A tryptophan in a loop of an AraC-like protein, flanked by an aspartate and a histidine, marks the site this antibody Fv is modelled against. All structures and outcomes here are computed, and none is measured.

Target: MIRAYLLYTGPDGHSHVTAGHIPDGSLTAATSVMFKETPAHSTLDWHNAPFTQYVITLAGVLSFTTHTGETFLVHPGEVLIATDVRGSGHEWRLVNDEPWRRVYVVFSEGDAVPFVADQTSGA

Starting design: VH: EVQLVQSGAEVKKPGSSVKVSCKASGGSFSDSTFSWVRQAPGQGLEWMGGINLFYNITNYAQKFQGRVTITADESTSTAYMELSSLRSEDTAVYYCARGYNGGPGIASWGQGTLVTVSS VL: NFMLTQPHSVSESPGKTVTISCTRSSGSIDIRFVYWYQQRPGSAPTTVIYRDDERPSGVPDRFSGSIDSSSNSASLTISGLKTEDEADYYCQSIDSSGTILVFGGGTKLTVL

The predicted pose of the binder on its target:
């Protein structure tokens, strides 16, 4: 199961996150790919996703924070689906002693994403 | 601490171009944002445009679109602003400004560069 | 897109408190952070408030920032005014797309 987080702008104008997964064998359209490394102990102040994109983490553990105070961790092998291209955005920081190595896979705004949200355990 | 040192004052004729440099020291240059802000005599601050080096994205204020070019050279840790087709109204102090860790707020200001446009 | 409106000038006596307003014409003041800059005559601006209400290192705690959602405005408050606080003050925010920075028109503070 490919663990994923959907980061989106809600009707309140703030970024929100939903945990879930990308189903095995999913095929989806993309426009460009960017490979990036950022040194350990780096942070990025409040910003929006510059494009709708998959962010595939290869190394490093990232803590993301939304304006409403939601926080979540992204580990190696996990995918952030960043769609909060408008609104209050998010910030992030590296929380382990490693660089953040990742791949960005850009997709067209409005395209459907192969994401299945987790269900809250109640039963 | 982050320091921003700009190139010296310039006197230009109408119709020409000016290119102002901004040498940054301290912090990570490649993960920064830089803005250019001008101030005409007796006037307020006016944002011209900026570059986000983390994403390699440049944005310009509509007023300057087509006349301003903002670039950066990572090997020298220097940001540049070029303003073309100069008019007397472009006489101003031009500031470079470095963002808070890639964000939209300004953490550091350069000393300013006076550009005078006269015939 | 939007404007940030500040009073043209304010004045107050040493030791007193002054508040400078910054009203956003469109879009919610709550969605984007507001930043405040001080500019003394002949000098480059310096940052006195970032992210609505945070002070950079070296800024006295008598400088404070706040947000009023009901009036769609931000405020810079300076308590215990000193003659050295006499300067121009600018608020700044960013547009809804996160790409265009906008400054307020500036407020001249006179300390009498």
């Amino acid at each position: 199961m490919i663990r994923a987080y959907l980061l989106y702008t809600g009707p309140d104008g703030h970024s929100h996150v939903t945990a879930g997964h990308i189903p095995d064998g999913s095929l989806t359209a993309a426009t460009s790919v960017m490979f990036k490394e950022t040194p350990a102990h780096s942070t990025l102040d409040w910003h929006n996703a510059p494009f709708t994109q998959y962010v595939i983490t290869l190394a490093g553990v990232l803590s993301f924070t939304t304006h409403t105070g939601e926080t979540f961790l992204v580990h190696p092998g996990e995918v952030l689906i960043a769609t909060d291209v408008r609104g209050s955005g998010h910030e992030w920081r590296l929380v382990n002693d490693e660089p953040w190595r990742r791949v960005y896979v850009v997709f067209s705004e409005g395209d459907a994403v192969p994401f299945v949200a987790d269900q809250t355990s109640g039963a | 601490e982050v320091q921003l040192v700009q190139s010296g004052a310039e006197v230009k004729k109408p119709g020409s171009s000016v290119k102002v440099s901004c040498k940054a020291s301290g912090g990570s240059f490649s993960d920064s944002t830089f803005s250019w802000v001008r101030q005409a005599p007796g006037q307020g601050l006016e944002w011209m445009g900026g570059i986000n080096l983390f994403y390699n994205i440049t944005n310009y204020a509509q007023k300057f679109q087509g006349r301003v070019t903002i670039t950066a050279d990572e090997s020298t840790s220097t940001a540049y602003m070029e303003l073309s087709s100069l008019r007397s109204e472009d006489t101003a102090v031009y500031y470079c400004a470095r963002g808070y860790n890639g964000g939209p707020g300004i953490a550091s200001w350069g000393q300013g560069t006076l550009v005078t446009v006269s015939s | 897109n939007f404007m940030l409106t500040q009073p043209h000038s304010v004045s107050e006596s040493p030791g007193k408190t002054v508040t400078i307003s910054c009203t956003r014409s469109s879009g919610s003041i709550d969605i984007r952070f507001v930043y405040w800059y001080q500019q003394r005559p002949g000098s480059a601006p310096t940052t006195v408030i970032y992210r609505d209400d945070e002070r950079p290192s070296g800024v006295p705690d008598r400088f404070s920032g706040s947000i009023d959602s009901s009036s769609n405005s931000a405020s810079l408050t300076i308590s215990g005014l000193k003659t050295e606080d006499e300067a121009d003050y600018y608020c700044q925010s960013i547009d809804s797309s996160g790409t265009i920075l906008v400054f307020g028109g500036g407020t001249k503070l006179t300390v009498l």

HC and LC denote the binder's heavy and light chains, each numbered sequentially, and residues without a prefix are the target's. The starting design is the first running best.

Q: Is LC S96T tolerated without loss of predicted affinity?

A: Yes, it is about unchanged, and the running best stays. This CDR-L3 serine only grazes R86 and G87. Threonine makes a backbone-to-backbone hydrogen bond with G87, which brings no evident gain.

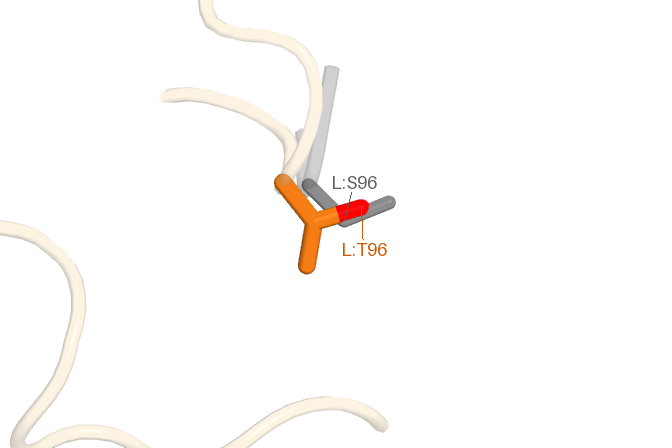
LC S96T, old side chain gray and new orange, with no target residue (blue in other close-ups) near enough to draw. Only one of the repeated predictions is pictured each time, with dashes for its possible hydrogen bonds; some don't hold up in repeat predictions, and the text doesn't count them.

Q: Following HC I57T, how does predicted binding compare with the running best?

A: It is comparable, and isoleucine stays. In CDR-H2 it rests against F51, which the smaller, more polar threonine hardly reaches. That hydrophobic contact seems to contribute little.

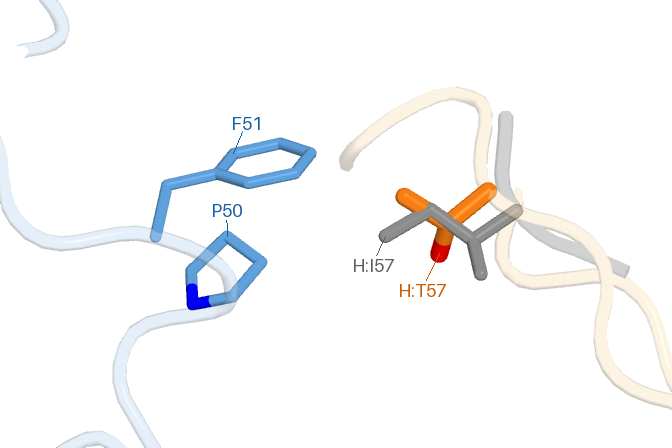
HC I57T with target P50 and F51.

Q: True or false: with HC N56E, the design is predicted to bind less well than the running best.

A: False; it does about as well, and the mutation is not kept. Neither residue holds a lasting target contact from this CDR-H2 position, so the new charge has no partner there. Elsewhere, LC S96 gains the backbone bond to G87.

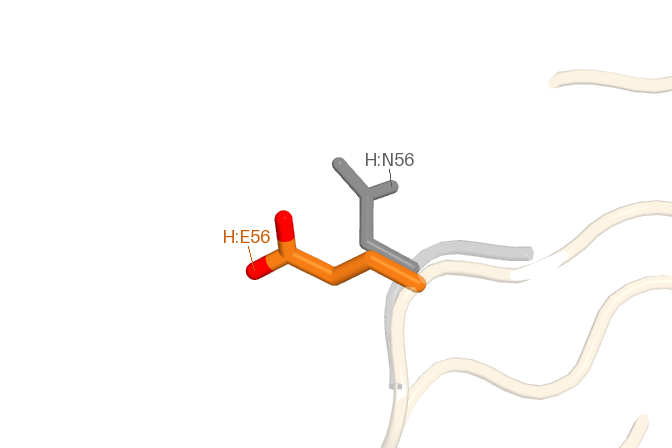
HC N56E, with no target residue near enough to draw.

Q: Would LC F33T help or hurt the modelled interaction?

A: Hurt, so phenylalanine stays. Its ring in CDR-L1 lies against W46 and H67, while the threonine variant cannot be placed reliably. A small polar side chain probably cannot replace that aromatic surface.

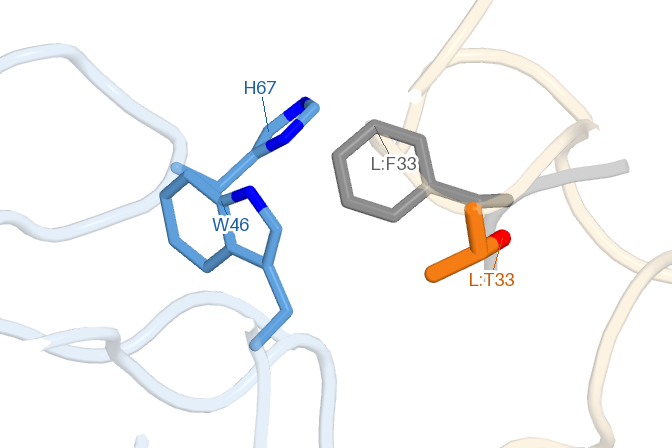
LC F33T with target W46 and H67.

Q: Choose one label for HC D31S: beneficial, detrimental or neutral.

A: Neutral, by prediction, and not carried forward. The CDR-H1 aspartate skims K36, T38 and P39, and serine merely brushes L44. The negative charge appears dispensable despite the nearby lysine.

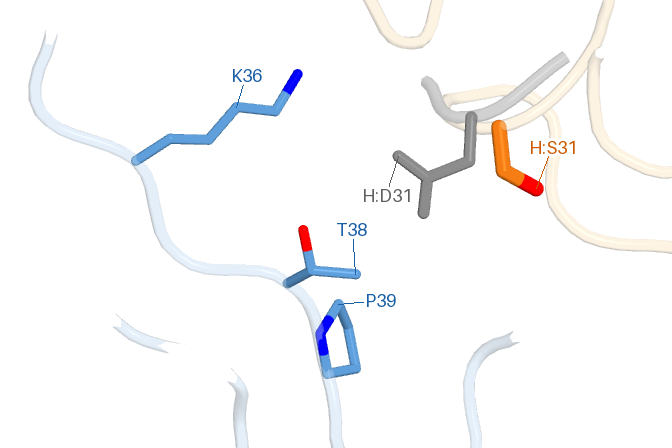
HC D31S with target K36, T38 and P39.

Q: Any binding benefit from LC F33L + LC R51K?

A: No benefit or harm is predicted, and neither is kept. Leucine still meets W46 but gives up H67. In CDR-L2, lysine preserves arginine's salt bridges to D45 and E91 and its packing against W46. Retaining hydrophobic contact and positive charge seems sufficient.

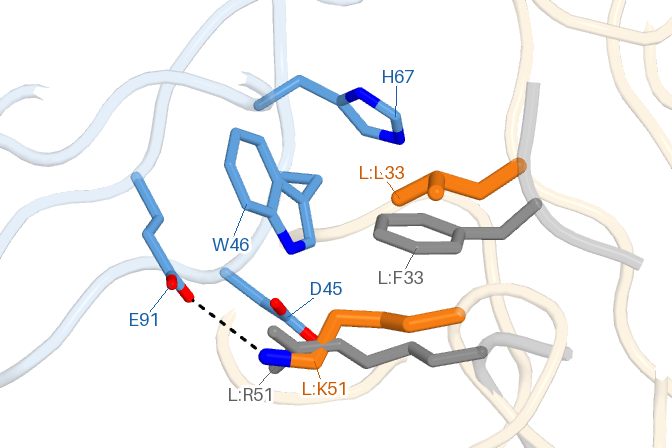
LC F33L + LC R51K with target D45, W46, H67 and E91.

Q: Is HC N101Y + LC R32Q tolerated without loss of affinity?

A: No, predicted affinity falls, and the pair is dropped. The CDR-H3 asparagine hydrogen-bonds to T43 and, backbone to backbone, to D45. The CDR-L1 arginine bonds to N48 and the G87 backbone. The variant has no dependable structure, so either mutation, or both, could be responsible.

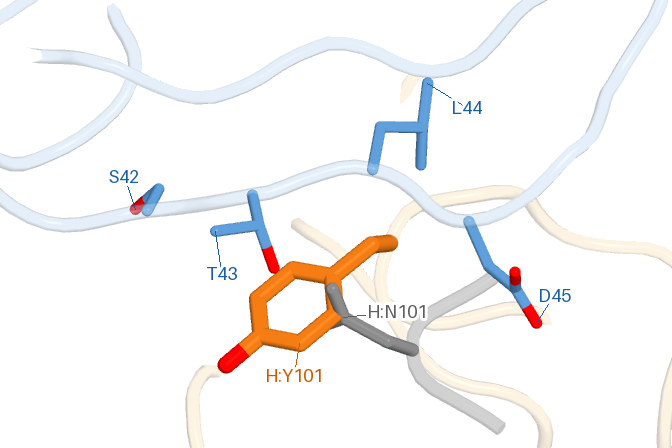
HC N101Y with target S42, T43, L44 and D45.

Q: Following HC D31T + LC T99S, how does the design compare with the running best?

A: It is expected to bind comparably, and the running best stands. Threonine at HC 31 trades faint contacts with K36, T38 and P39 for faint ones with T38 and L44. LC 99 engages nothing consistently with either residue. Both positions look peripheral.

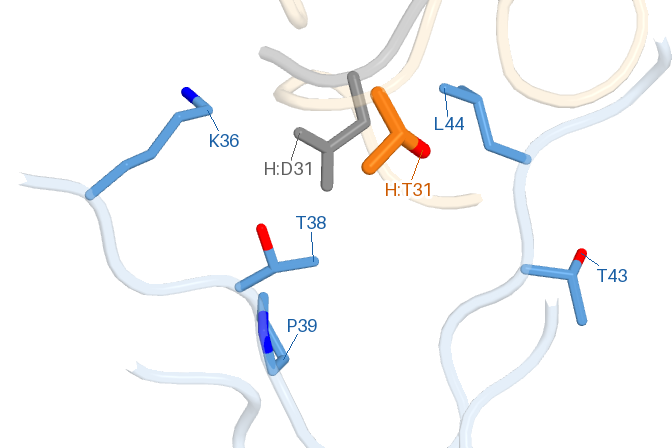
HC D31T with target K36, T38, P39, T43 and L44.

Q: True or false: with HC Y100I + LC R32K, the design no longer binds as well as the running best.

A: False; it is predicted to bind far better and becomes the running best. Isoleucine in CDR-H3 only brushes D45, as tyrosine does, and lysine repeats arginine's bonds to N48 and the G87 backbone. LC S96 gains its backbone bond to G87, but that also appears in neutral steps. The contacts do not explain so large a gain, and neither mutation can be credited alone.

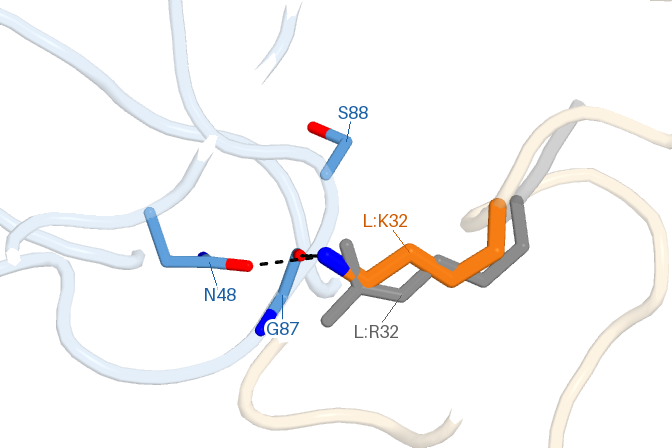
LC R32K with target N48, G87 and S88.

Q: Would HC D31Y help or hurt the modelled interaction?

A: Neither, really, so aspartate remains. Tyrosine turns glancing contacts with T38 and P39 into packing and hydrogen-bonds to the E37 backbone. HC N101 also settles against T43, but HC F54 loses its packing with K36. The gains and the loss may cancel.

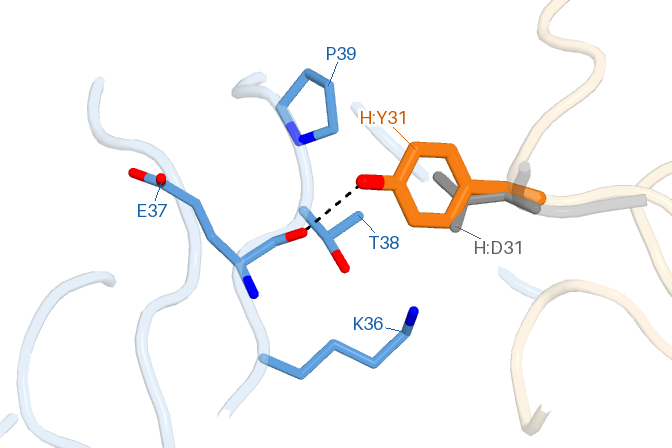
HC D31Y with target K36, E37, T38 and P39.

Q: Choose one label for HC G103Q + LC R51H: beneficial, detrimental or neutral.

A: Detrimental, by prediction, and the pair is discarded. Histidine, shorter than arginine and mostly uncharged, loses the salt bridges to D45 and E91 and only skims D45 and W46. Glutamine presses against D45, which glycine scarcely reaches, and new packing joins HC N101 to D45 and LC S96 to R86. Since lysine is tolerated at LC 51, lost charge is a plausible cause, though this step does not isolate it.

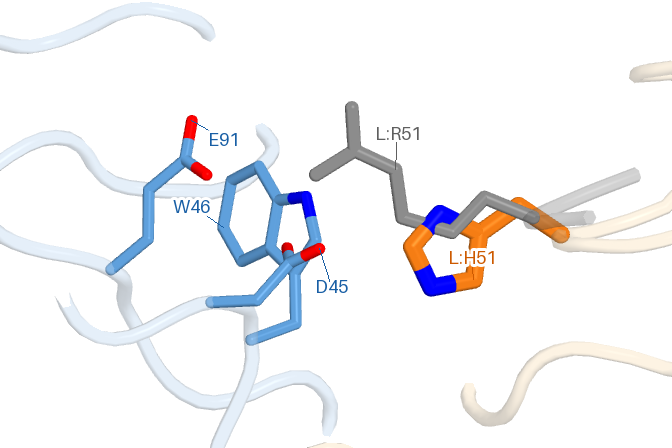
LC R51H with target D45, W46 and E91.

Q: Any binding benefit from HC G103N + LC S96H?

A: None is predicted, nor any harm, and the running best holds. Asparagine packs against D45 and hydrogen-bonds to it, while HC Y55 gains contact with L44. Histidine keeps serine's bond to G87, as suits an interaction between backbones. Extra contacts need not improve a design.

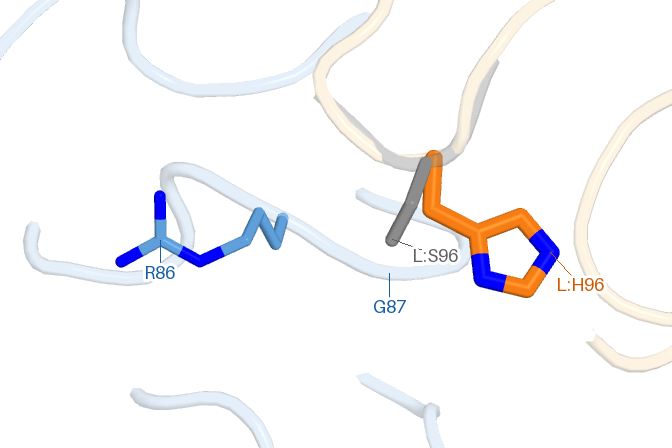
LC S96H with target R86 and G87.

Q: Is HC N101Y + LC I31L tolerated without loss of affinity?

A: No, computed affinity drops, and neither is kept. Tyrosine retains the backbone bond to D45 but loses asparagine's bond to T43. Leucine in CDR-L1 keeps G13 and H14 but lets go of G87 and S88. New hydrogen bonds link HC D31 to S42 and the HC L53 backbone to K36, while HC F54 loses its K36 packing. Both steps containing HC N101Y fare worse, which casts suspicion on it, but it is never tried alone.

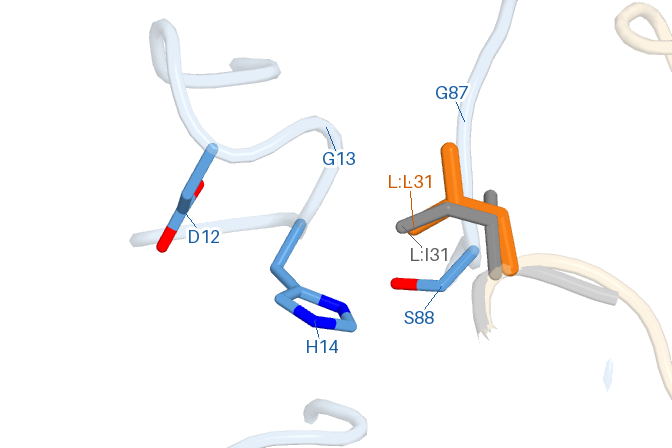
LC I31L with target D12, G13, H14, G87 and S88.

Q: Following LC F33I, how does predicted binding compare with the running best?

A: It is far worse, and phenylalanine keeps its place against W46 and H67. The isoleucine variant yields no trustworthy arrangement. Leucine is tolerated here, albeit alongside LC R51K in an earlier design, so shape may matter: isoleucine and threonine both branch at the beta carbon and may fit poorly beside W46.

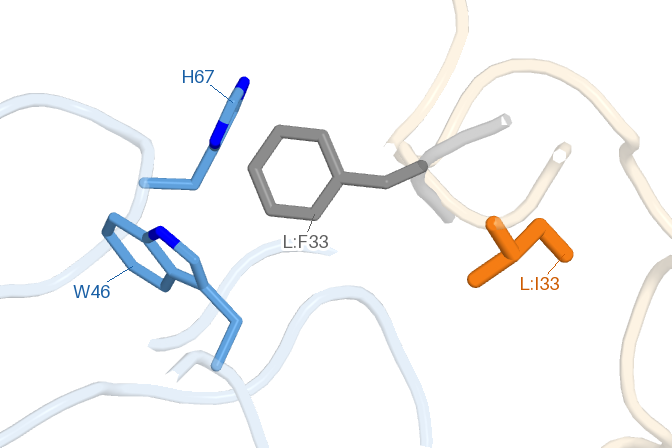
LC F33I with target W46 and H67.

Q: True or false: with HC P104Q, the design no longer binds as well as the running best.

A: False; predicted binding improves, and this becomes the running best. The CDR-H3 proline grazes W46, while glutamine lightly touches W46, H47 and N48. LC S96 also gains packing against R86. Removing proline's rigid ring may let the loop settle, but such light contacts do not establish the cause.

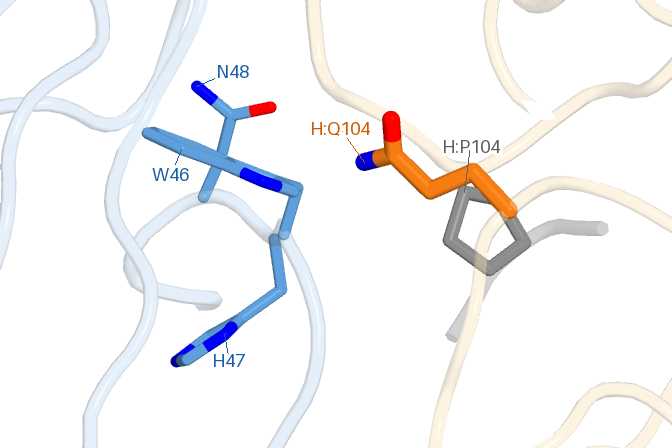
HC P104Q with target W46, H47 and N48.

The overall best carries HC Y100I + HC P104Q + LC R32K. It is predicted to bind far better than the start, with a confidently modelled interface.

Final design: VH: EVQLVQSGAEVKKPGSSVKVSCKASGGSFSDSTFSWVRQAPGQGLEWMGGINLFYNITNYAQKFQGRVTITADESTSTAYMELSSLRSEDTAVYYCARGINGGQGIASWGQGTLVTVSS VL: NFMLTQPHSVSESPGKTVTISCTRSSGSIDIKFVYWYQQRPGSAPTTVIYRDDERPSGVPDRFSGSIDSSSNSASLTISGLKTEDEADYYCQSIDSSGTILVFGGGTKLTVL

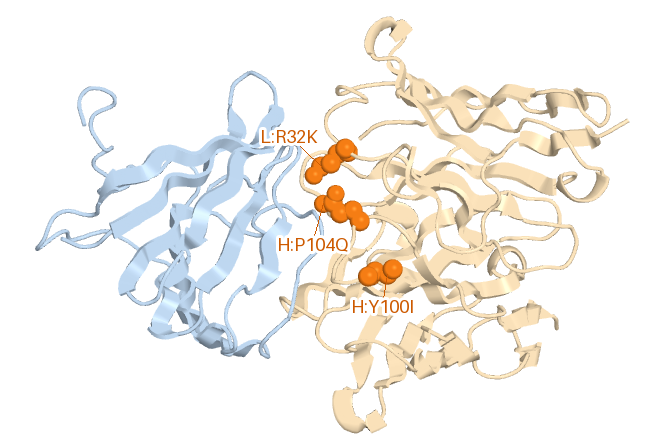
The final complex, target pale blue and binder pale orange, with side chains that differ from the start as orange spheres.

Against this target, the predictions favor surrounding the loop from T43 to N48. That means phenylalanine, or perhaps leucine, at LC 33 against W46, a positive charge at LC 51 for D45, and asparagine at HC 101 for T43. They favor lysine at LC 32, bridging N48 and G87, together with isoleucine at HC 100, and glutamine over proline at HC 104.

Around that core, LC I31 covers G13, H14, G87 and S88, and the LC 96 backbone bonds to G87. The aromatic HC F54 and HC Y55, never varied, cover K36, L44, H47, P50, W92 and Y104 between them. The changes tried at HC 31, HC 56, HC 57, LC 96 and LC 99 offer little. The predictions argue against beta-branched residues at LC 33 and, less certainly because they come in pairs, against LC R51H, HC N101Y and the mutations that accompany them.